# Fitting a minibinder to an archaeal HPF/RaiA protein

The binder covers one face of a helix, the neighbouring strand and nearby loops on its target, an archaeal ribosome-associated protein of the HPF/RaiA family. The strand offers hydrophobic side chains, while the helix is largely polar.

Target sequence: MSGGTPKTKPEHIQFVGVSELSPEDQESVSKITTEHYDKIKRSVHNLTNLTVHVKTYQQDGNRKKYSMHVRVDTPTKQQFVSTNSDDWELPKALHKAFEDIMNQIHHKLHTDVSRPS

Starting minibinder, 85 residues: SPSEEIERILEEFLERFREEPLYNFAMEKYVSIMERLKGLTEEERREILRYVREEAGKIRSEQEFVRMMLEIMRRIERFEREAAQ

Predicted complex (target, then binder):
């Protein structure tokens, strides 16, 4: 019985820099992100935002390098941010970013879990 | 028309998955698809509709819906490239 507080649903994932990618790359980003979203949501209990920013840089000879910025916000003002996840392969860069996020979350939760519920 | 039927099918999935994590992304793809269909021939739109009809009954999750939409976009891109040559 929630006493008159409206429910806000900010659970949608926000992508930046993804619409310009090929459909194949967009599918890869959406699939990988959704898989990690479920894990993150279970680990932090409440999540107000997941933002995935794909930065694409062109190098000599039309090679592309990808840099990922991933941010997770919680209602308790916790933020988990991953930067410096670079790779010539987009799926690898994205997995690195989410592994970084999960490591940060697990370290924080391990410390907090030793407290009484 | 083929576009109207595609629209109805995609809108049904958008409503079905309106609270799922990829809803905003799916909405962006939907808007793009509907706009780009206008540039295709009627035969090309009918081929897109055939694909959508075949796949729609298999969709059980938001990710499967997104996959279908991205495949629609791949097929549109192919038709657009052929028209530009």
């Amino acid at each position: 019985m929630s006493g008159g507080t409206p429910k806000t649903k900010p659970e949608h994932i926000q992508f930046v820099g993804v619409s310009e990618l090929s459909p194949e790359d967009q599918e890869s980003v959406s699939k990988i992100t959704t898989e990690h979203y479920d894990k993150i949501k279970r680990s932090v209990h409440n999540l107000t935002n997941l933002t995935v920013h794909v930065k694409t840089y062109q190098q000599d000879g039309n090679r592309k390098k990808y840099s990922m910025h991933v941010r997770v916000d919680t209602p308790t003002k916790q933020q988990f941010v991953s930067t410096n996840s670079d790779d010539w392969e987009l799926p690898k860069a994205l997995h690195k970013a989410f592994e970084d996020i999960m490591n940060q979350i697990h370290h924080k939760l391990h410390t907090d879990v030793s407290r009484p519920s | 028309s083929p576009s109207e039927e595609i629209e109805r099918i995609l809108e049904e999935f958008l409503e079905r998955f309106r609270e799922e994590p990829l809803y905003n992304f799916a909405m962006e793809k939907y808007v793009s698809i509907m706009e780009r269909l206008k540039g295709l021939t009627e035969e090309e739109r009918r081929e897109i509709l055939r694909y959508v009809r075949e796949e729609a009954g298999k969709i059980r999750s938001e990710q499967e819906f997104v996959r279908m939409m991205l495949e629609i976009m791949r097929r549109i891109e192919r038709f657009e490239r052929e028209a530009a040559q």

Every structure and every effect on binding here comes from computation, not experiment. Each design makes substitutions in the template, the best binder so far.

## Phenylalanine 25 to arginine, lysine 29 to arginine

In binder helix 2, Phe25 lies against target Phe15, Val18, Gln26 and Ser30, while Lys29 hydrogen-bonds to target Ser19 and Gln26. Two arginines here leave a far weaker predicted binder, with no reliable placement. Putting charge into a partly hydrophobic patch is a plausible cause, though neither substitution is tested alone.

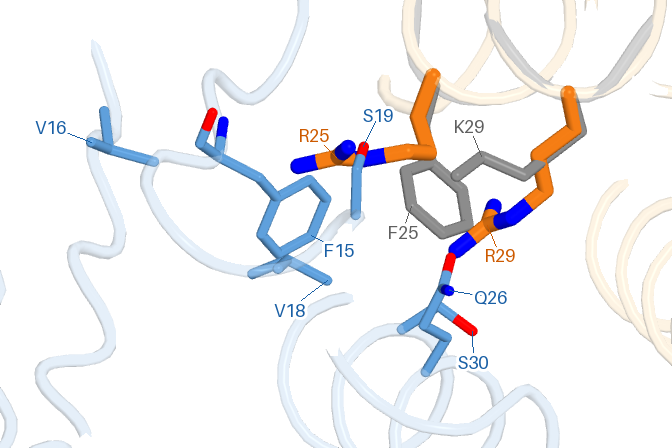
Arginines replacing Phe25 and Lys29, laid onto the template's pose (old side chains gray, new orange), with target Phe15, Val18, Ser19, Gln26 and Ser30 in blue. Throughout, dashed lines are the polar contacts of just the one model drawn; a bond that most other predictions lack is treated as absent in the text.

## Proline 21 to threonine, methionine 73 to leucine, arginine 74 to threonine

The binder's loop residue Pro21 touches target Ile13 and Tyr37 and shares a backbone hydrogen bond with Ile13. In helix 4, Met73 has no steady contact, while Arg74 meets target Pro23 and salt-bridges to Glu24. After these substitutions, the binder is predicted to bind more loosely. Thr21 keeps proline's contacts, but Leu73 and Thr74 only graze Pro23. The lost salt bridge or a more flexible loop could be responsible.

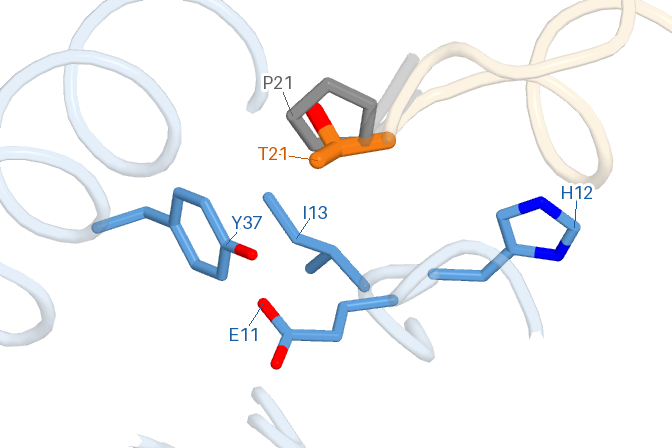
Proline 21 to threonine, beside target Ile13 and Tyr37.

## Proline 21 to methionine, leucine 70 to valine

Pro21 sits on target Ile13 and Tyr37, and Leu70, in binder helix 4, rests on target Gln26 and Glu27. It would seem that this pair leaves computed affinity far lower. No convincing complex forms; perhaps methionine loosens the loop while the shorter valine cannot reach the target helix.

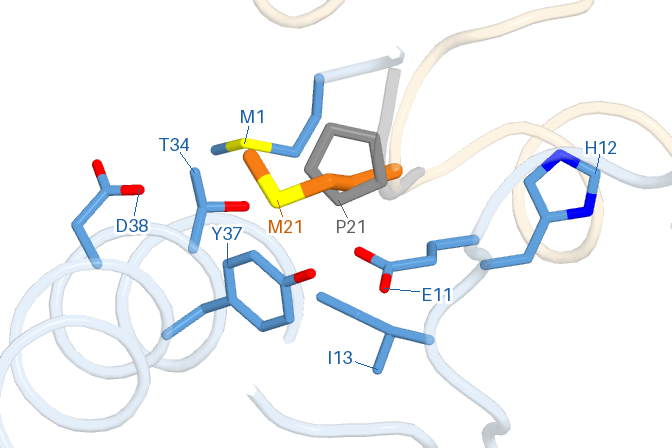
Proline 21 to methionine, near target Ile13, Thr34 and Tyr37.

## Proline 21 to threonine, glutamine 63 to threonine, glutamate 77 to lysine

Besides Pro21's contact with the strand, this design alters two helix 4 contacts: Gln63 on target Lys31, and Glu77 on target Pro23. The predicted result: binding far down against the template. The binder has no dependable position. Thr21 appeared earlier in an intact complex, so the helix 4 substitutions probably contribute.

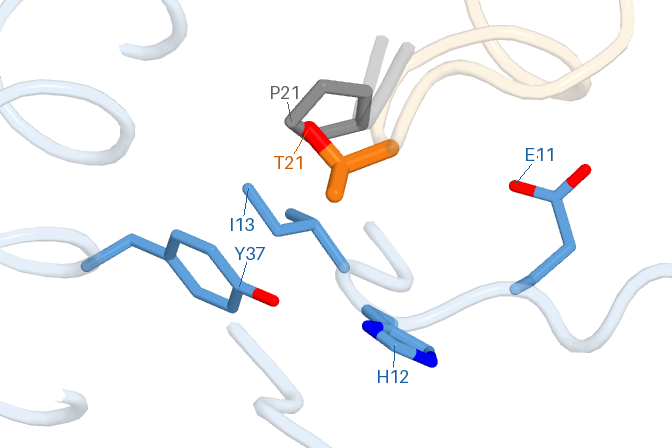
Proline 21 to threonine, with target His12, Ile13 and Tyr37.

## Phenylalanine 25 to histidine, leucine 70 to asparagine

Binder Phe25 and Leu70 both touch target Gln26, and between them cover Phe15, Val18, Glu27 and Ser30. Provided both substitutions are present, the modelled hold loosens greatly. The docking becomes uncertain, plausibly because smaller, polar side chains bury less hydrophobic surface.

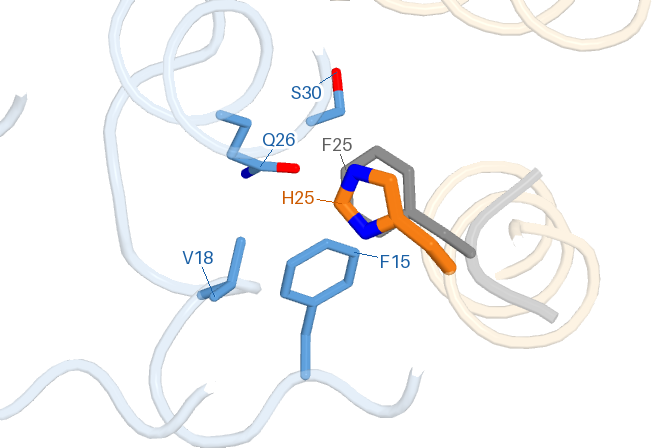
Phenylalanine 25 to histidine, among target Phe15, Val18, Gln26 and Ser30.

## Proline 21 to phenylalanine

Only Pro21, against target Ile13 and Tyr37, changes here. Phenylalanine leaves a weaker binder in the prediction. It keeps proline's contacts and adds target Glu11, His12, Thr33, Thr34 and Leu50, but binder Leu22 loses target Ser30. More contacts need not help: proline's compact, rigid ring may set up the loop better.

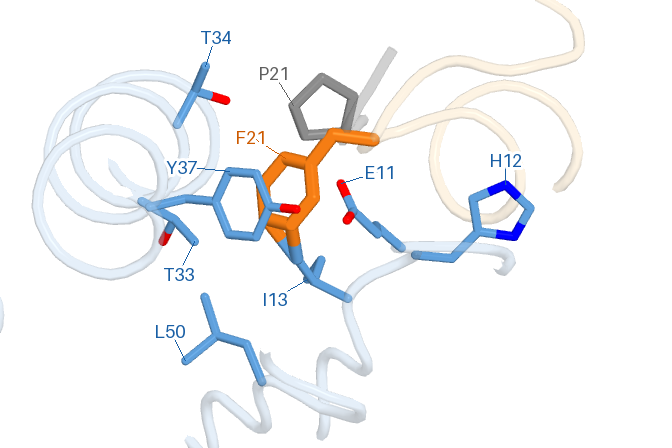
Proline 21 to phenylalanine, with target Ile13, Thr33, Thr34, Tyr37 and Leu50.

## Leucine 22 to glutamine, lysine 38 to glutamate

Leu22, in the binder loop, touches target Phe15 and Ser30; Lys38, in helix 2, has no steady partner. After both substitutions, the binder is expected to bind about as before, and the template stays. Gln22 contacts target Ile13, Phe15 and Ser30 and hydrogen-bonds to Ser30 and Thr34, while binder Tyr23 and Asn24 lose target His12. Gains and losses may cancel.

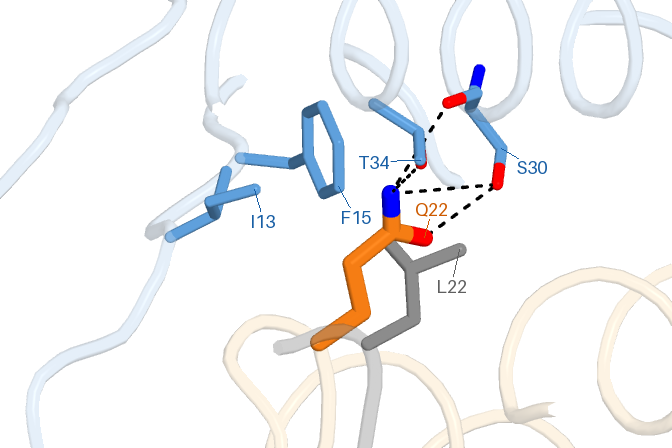
Leucine 22 to glutamine, with target Ile13, Phe15, Ser30 and Thr34.

## Serine 1 to glycine

Ser1, at the binder's N-terminus, makes no lasting target contact. It would seem that glycine leaves predicted affinity higher, and this design becomes the template. Gly1 has no steady contact either. A salt bridge appears between binder Glu19 and target Lys9, but the contacts do not explain how glycine would cause it.

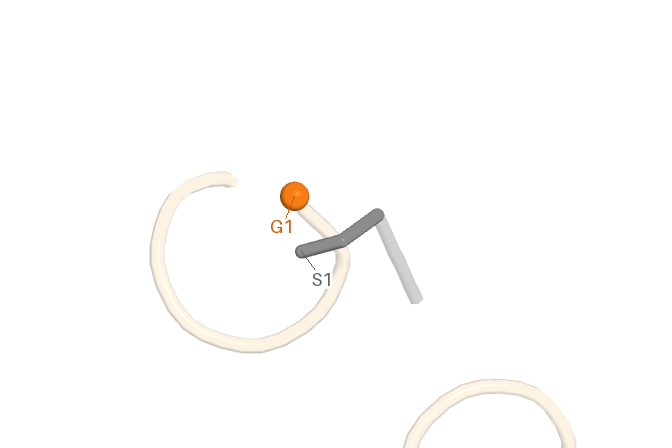
Serine 1 to glycine, with no target residue near enough to draw.

## Methionine 73 to leucine

Met73, in binder helix 4, has no consistent target partner. The computed effect of leucine: binding essentially flat, so the template stays. Leu73 merely brushes target Pro23. This suggests that the earlier loss involving Leu73 came from the accompanying threonines.

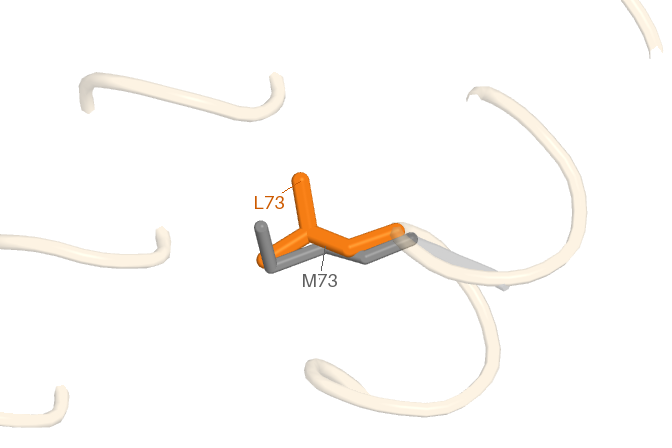
Methionine 73 to leucine, with no target residue within drawing distance.

## Leucine 22 to threonine, asparagine 24 to tyrosine, lysine 29 to serine

Binder Leu22 touches target Phe15 and Ser30, Asn24 touches target His12, and Lys29 hydrogen-bonds to target Ser19 and Gln26. With all three replaced, the predicted hold loosens sharply. No trustworthy arrangement emerges. Serine is probably too short for lysine's hydrogen bonds, although the other substitutions may matter as much.

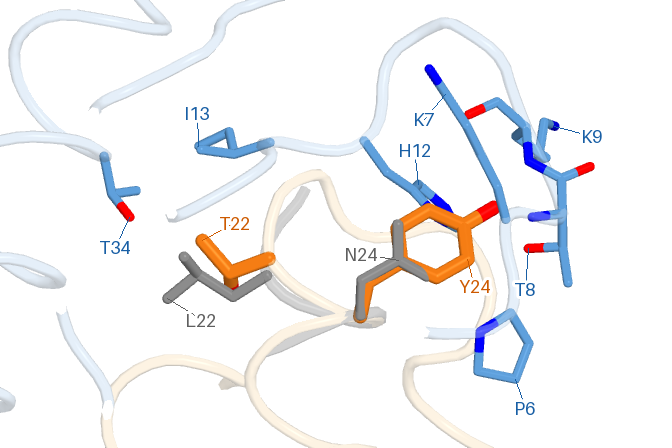
Asparagine 24 to tyrosine and leucine 22 to threonine, laid onto the template's pose near target Lys9, His12, Ile13 and Thr34.

## Leucine 10 to valine, glutamate 71 to arginine, arginine 74 to alanine

Binder Leu10 (helix 1) and Glu71 (helix 4) lack steady contacts, and in this template Arg74 rests on target Pro23. The three substitutions leave a stronger predicted binder and join Gly1 in the template. Arg71 salt-bridges to target Glu27, and Ala74 still touches Pro23. Three binder-to-target contacts disappear: Glu19 to Lys9, Tyr23 to His12, and a hydrogen bond from Gln63 to Ser30. Swapping negative charge for positive near Glu27 is a likely benefit, but no design isolates it.

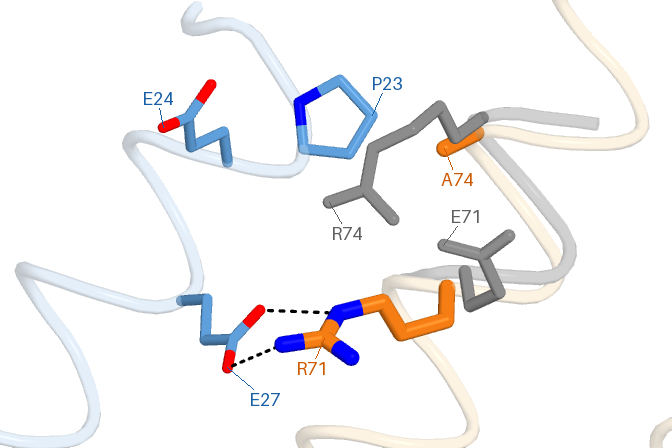
Arginine 74 to alanine and glutamate 71 to arginine, facing target Pro23, Glu24 and Glu27.

## Leucine 22 to isoleucine, phenylalanine 25 to methionine

Binder Leu22 now lies on target Ile13 and Phe15, and Phe25 on target Phe15, Val18 and Gln26. After these substitutions, the binder is expected to bind far more loosely. Its position is unresolved. Both replacements are hydrophobic, so this patch seems to need a particular shape as well.

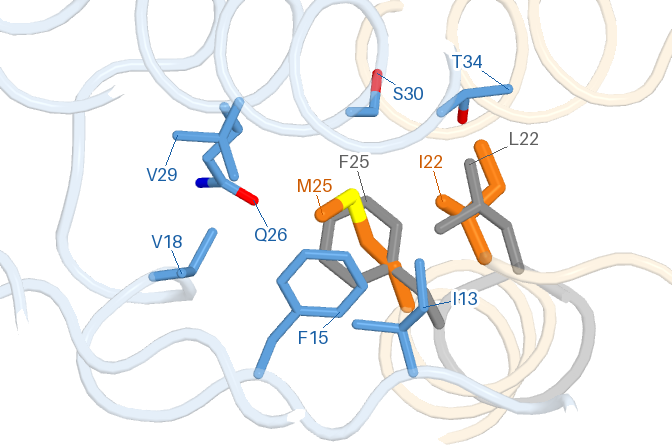
Phenylalanine 25 to methionine and leucine 22 to isoleucine, with target Ile13, Phe15, Val18 and Gln26.

## Alanine 74 to serine

Binder Ala74 sits against target Pro23. It would seem that serine leaves modelled affinity about where it was, and the template keeps alanine. Ser74 makes the same contact, suggesting that either small side chain suffices.

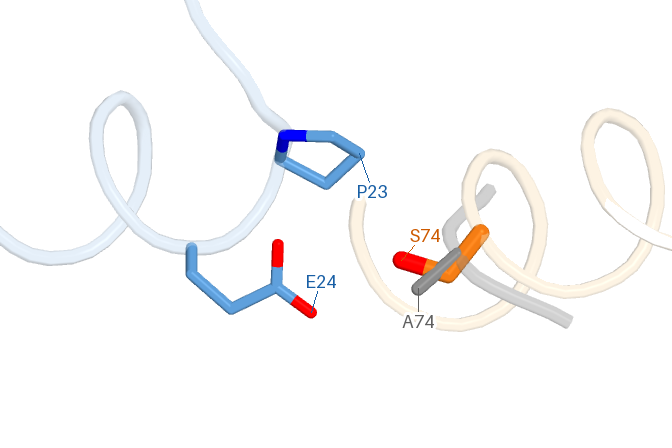
Alanine 74 to serine, beside target Pro23 and Glu24.

## Methionine 27 to valine, glycine 57 to proline

Neither Met27 in binder helix 2 nor Gly57 in helix 3 steadily touches the target. The prediction for the pair: binding up against the template, so both are carried forward. The new residues also lack steady contacts, leaving the gain unexplained at the interface. An effect on the binder's own fold is possible.

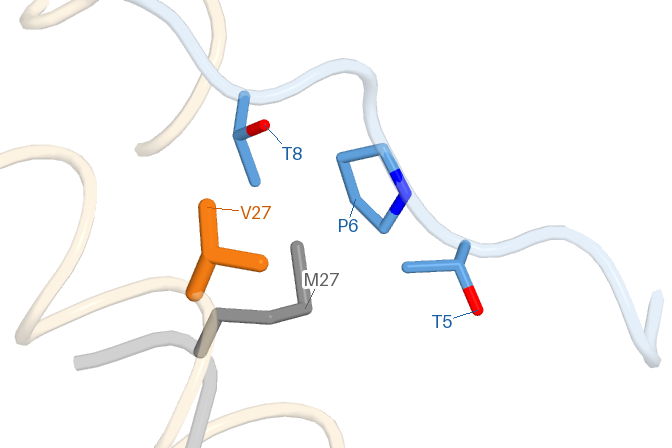
Methionine 27 to valine, with target Thr5, Pro6 and Thr8.

## Proline 21 to phenylalanine, arginine 67 to lysine, glutamate 77 to tyrosine

Binder Pro21 meets target Ile13 and Tyr37; in helix 4, Arg67 meets target Glu27 and Glu77 meets target Pro23. Provided all three substitutions are present, the computed hold loosens greatly. Those contacts persist, Phe21 adds target Thr33 and Thr34, and binder Asn24 reaches target Thr8, but Leu22 loses target Ile13. Phenylalanine may again displace its neighbour, though the helix 4 substitutions could share the blame.

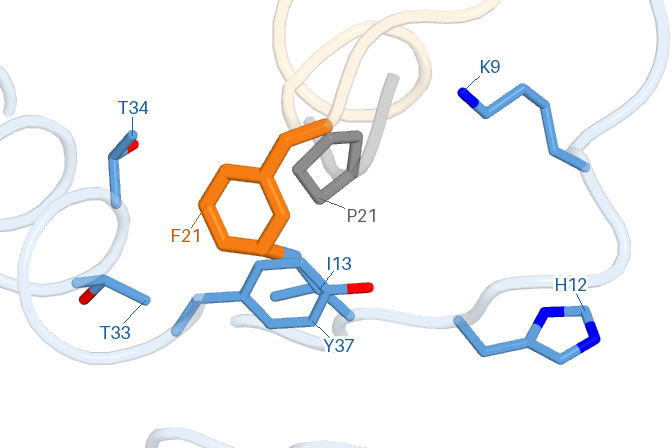
Proline 21 to phenylalanine, near target Ile13, Thr33, Thr34 and Tyr37.

## Proline 21 to leucine, phenylalanine 25 to valine, leucine 70 to histidine

Together, these binder residues cover target Ile13, Phe15, Val18, Gln26, Glu27 and Tyr37. Replacing them leaves a far weaker predicted binder. No credible binding mode remains, probably because packing is disturbed in several places at once.

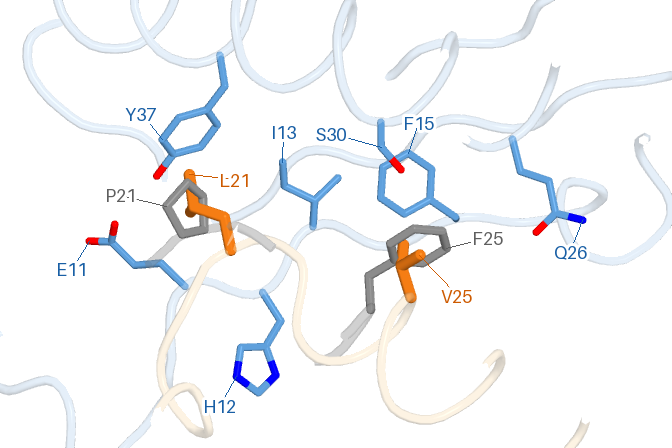
Proline 21 to leucine and phenylalanine 25 to valine, with target Ile13, Phe15, Gln26 and Tyr37.

## What the predictions favor

The best design carries serine 1 to glycine, leucine 10 to valine, methionine 27 to valine, glycine 57 to proline, glutamate 71 to arginine and arginine 74 to alanine. Its interface is confidently modelled, and it is predicted to bind far better than the start.

Final sequence: GPSEEIERIVEEFLERFREEPLYNFAVEKYVSIMERLKGLTEEERREILRYVREEAPKIRSEQEFVRMMLRIMARIERFEREAAQ

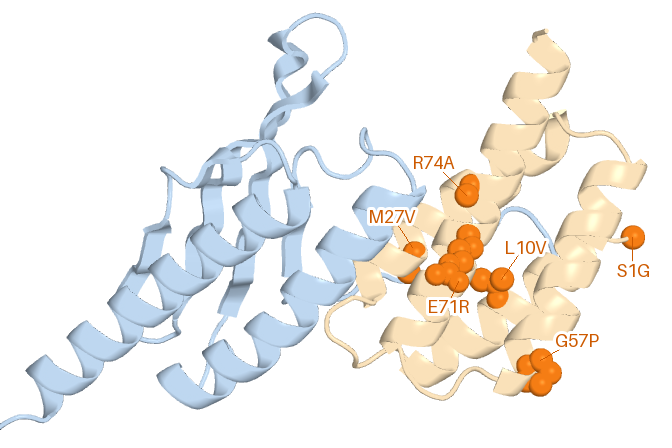
The final complex, with the target pale blue, the binder pale orange and the substituted side chains as orange spheres.

The predictions favor keeping the binder's hydrophobic centre: a compact proline at 21 against target Ile13 and Tyr37, phenylalanine at 25 against Phe15, Val18 and Gln26, and leucine at 70 across Gln26 and Glu27. Binder position 22 suits leucine and appears to tolerate glutamine.

Around that centre, they favor long polar side chains: binder Glu28 and Lys29 hydrogen-bonding to target Ser19, and Arg67 and Arg71 facing target Glu27. Binder Met73, Glu77 and a small residue at 74 cover target Pro23.

Avoid replacing binder Pro21, Phe25, Lys29 or Leu70. Every design that does so is predicted to bind worse, although only Pro21 is ever changed alone. The predicted gains come instead from designs that alter the rim of the interface or positions outside it.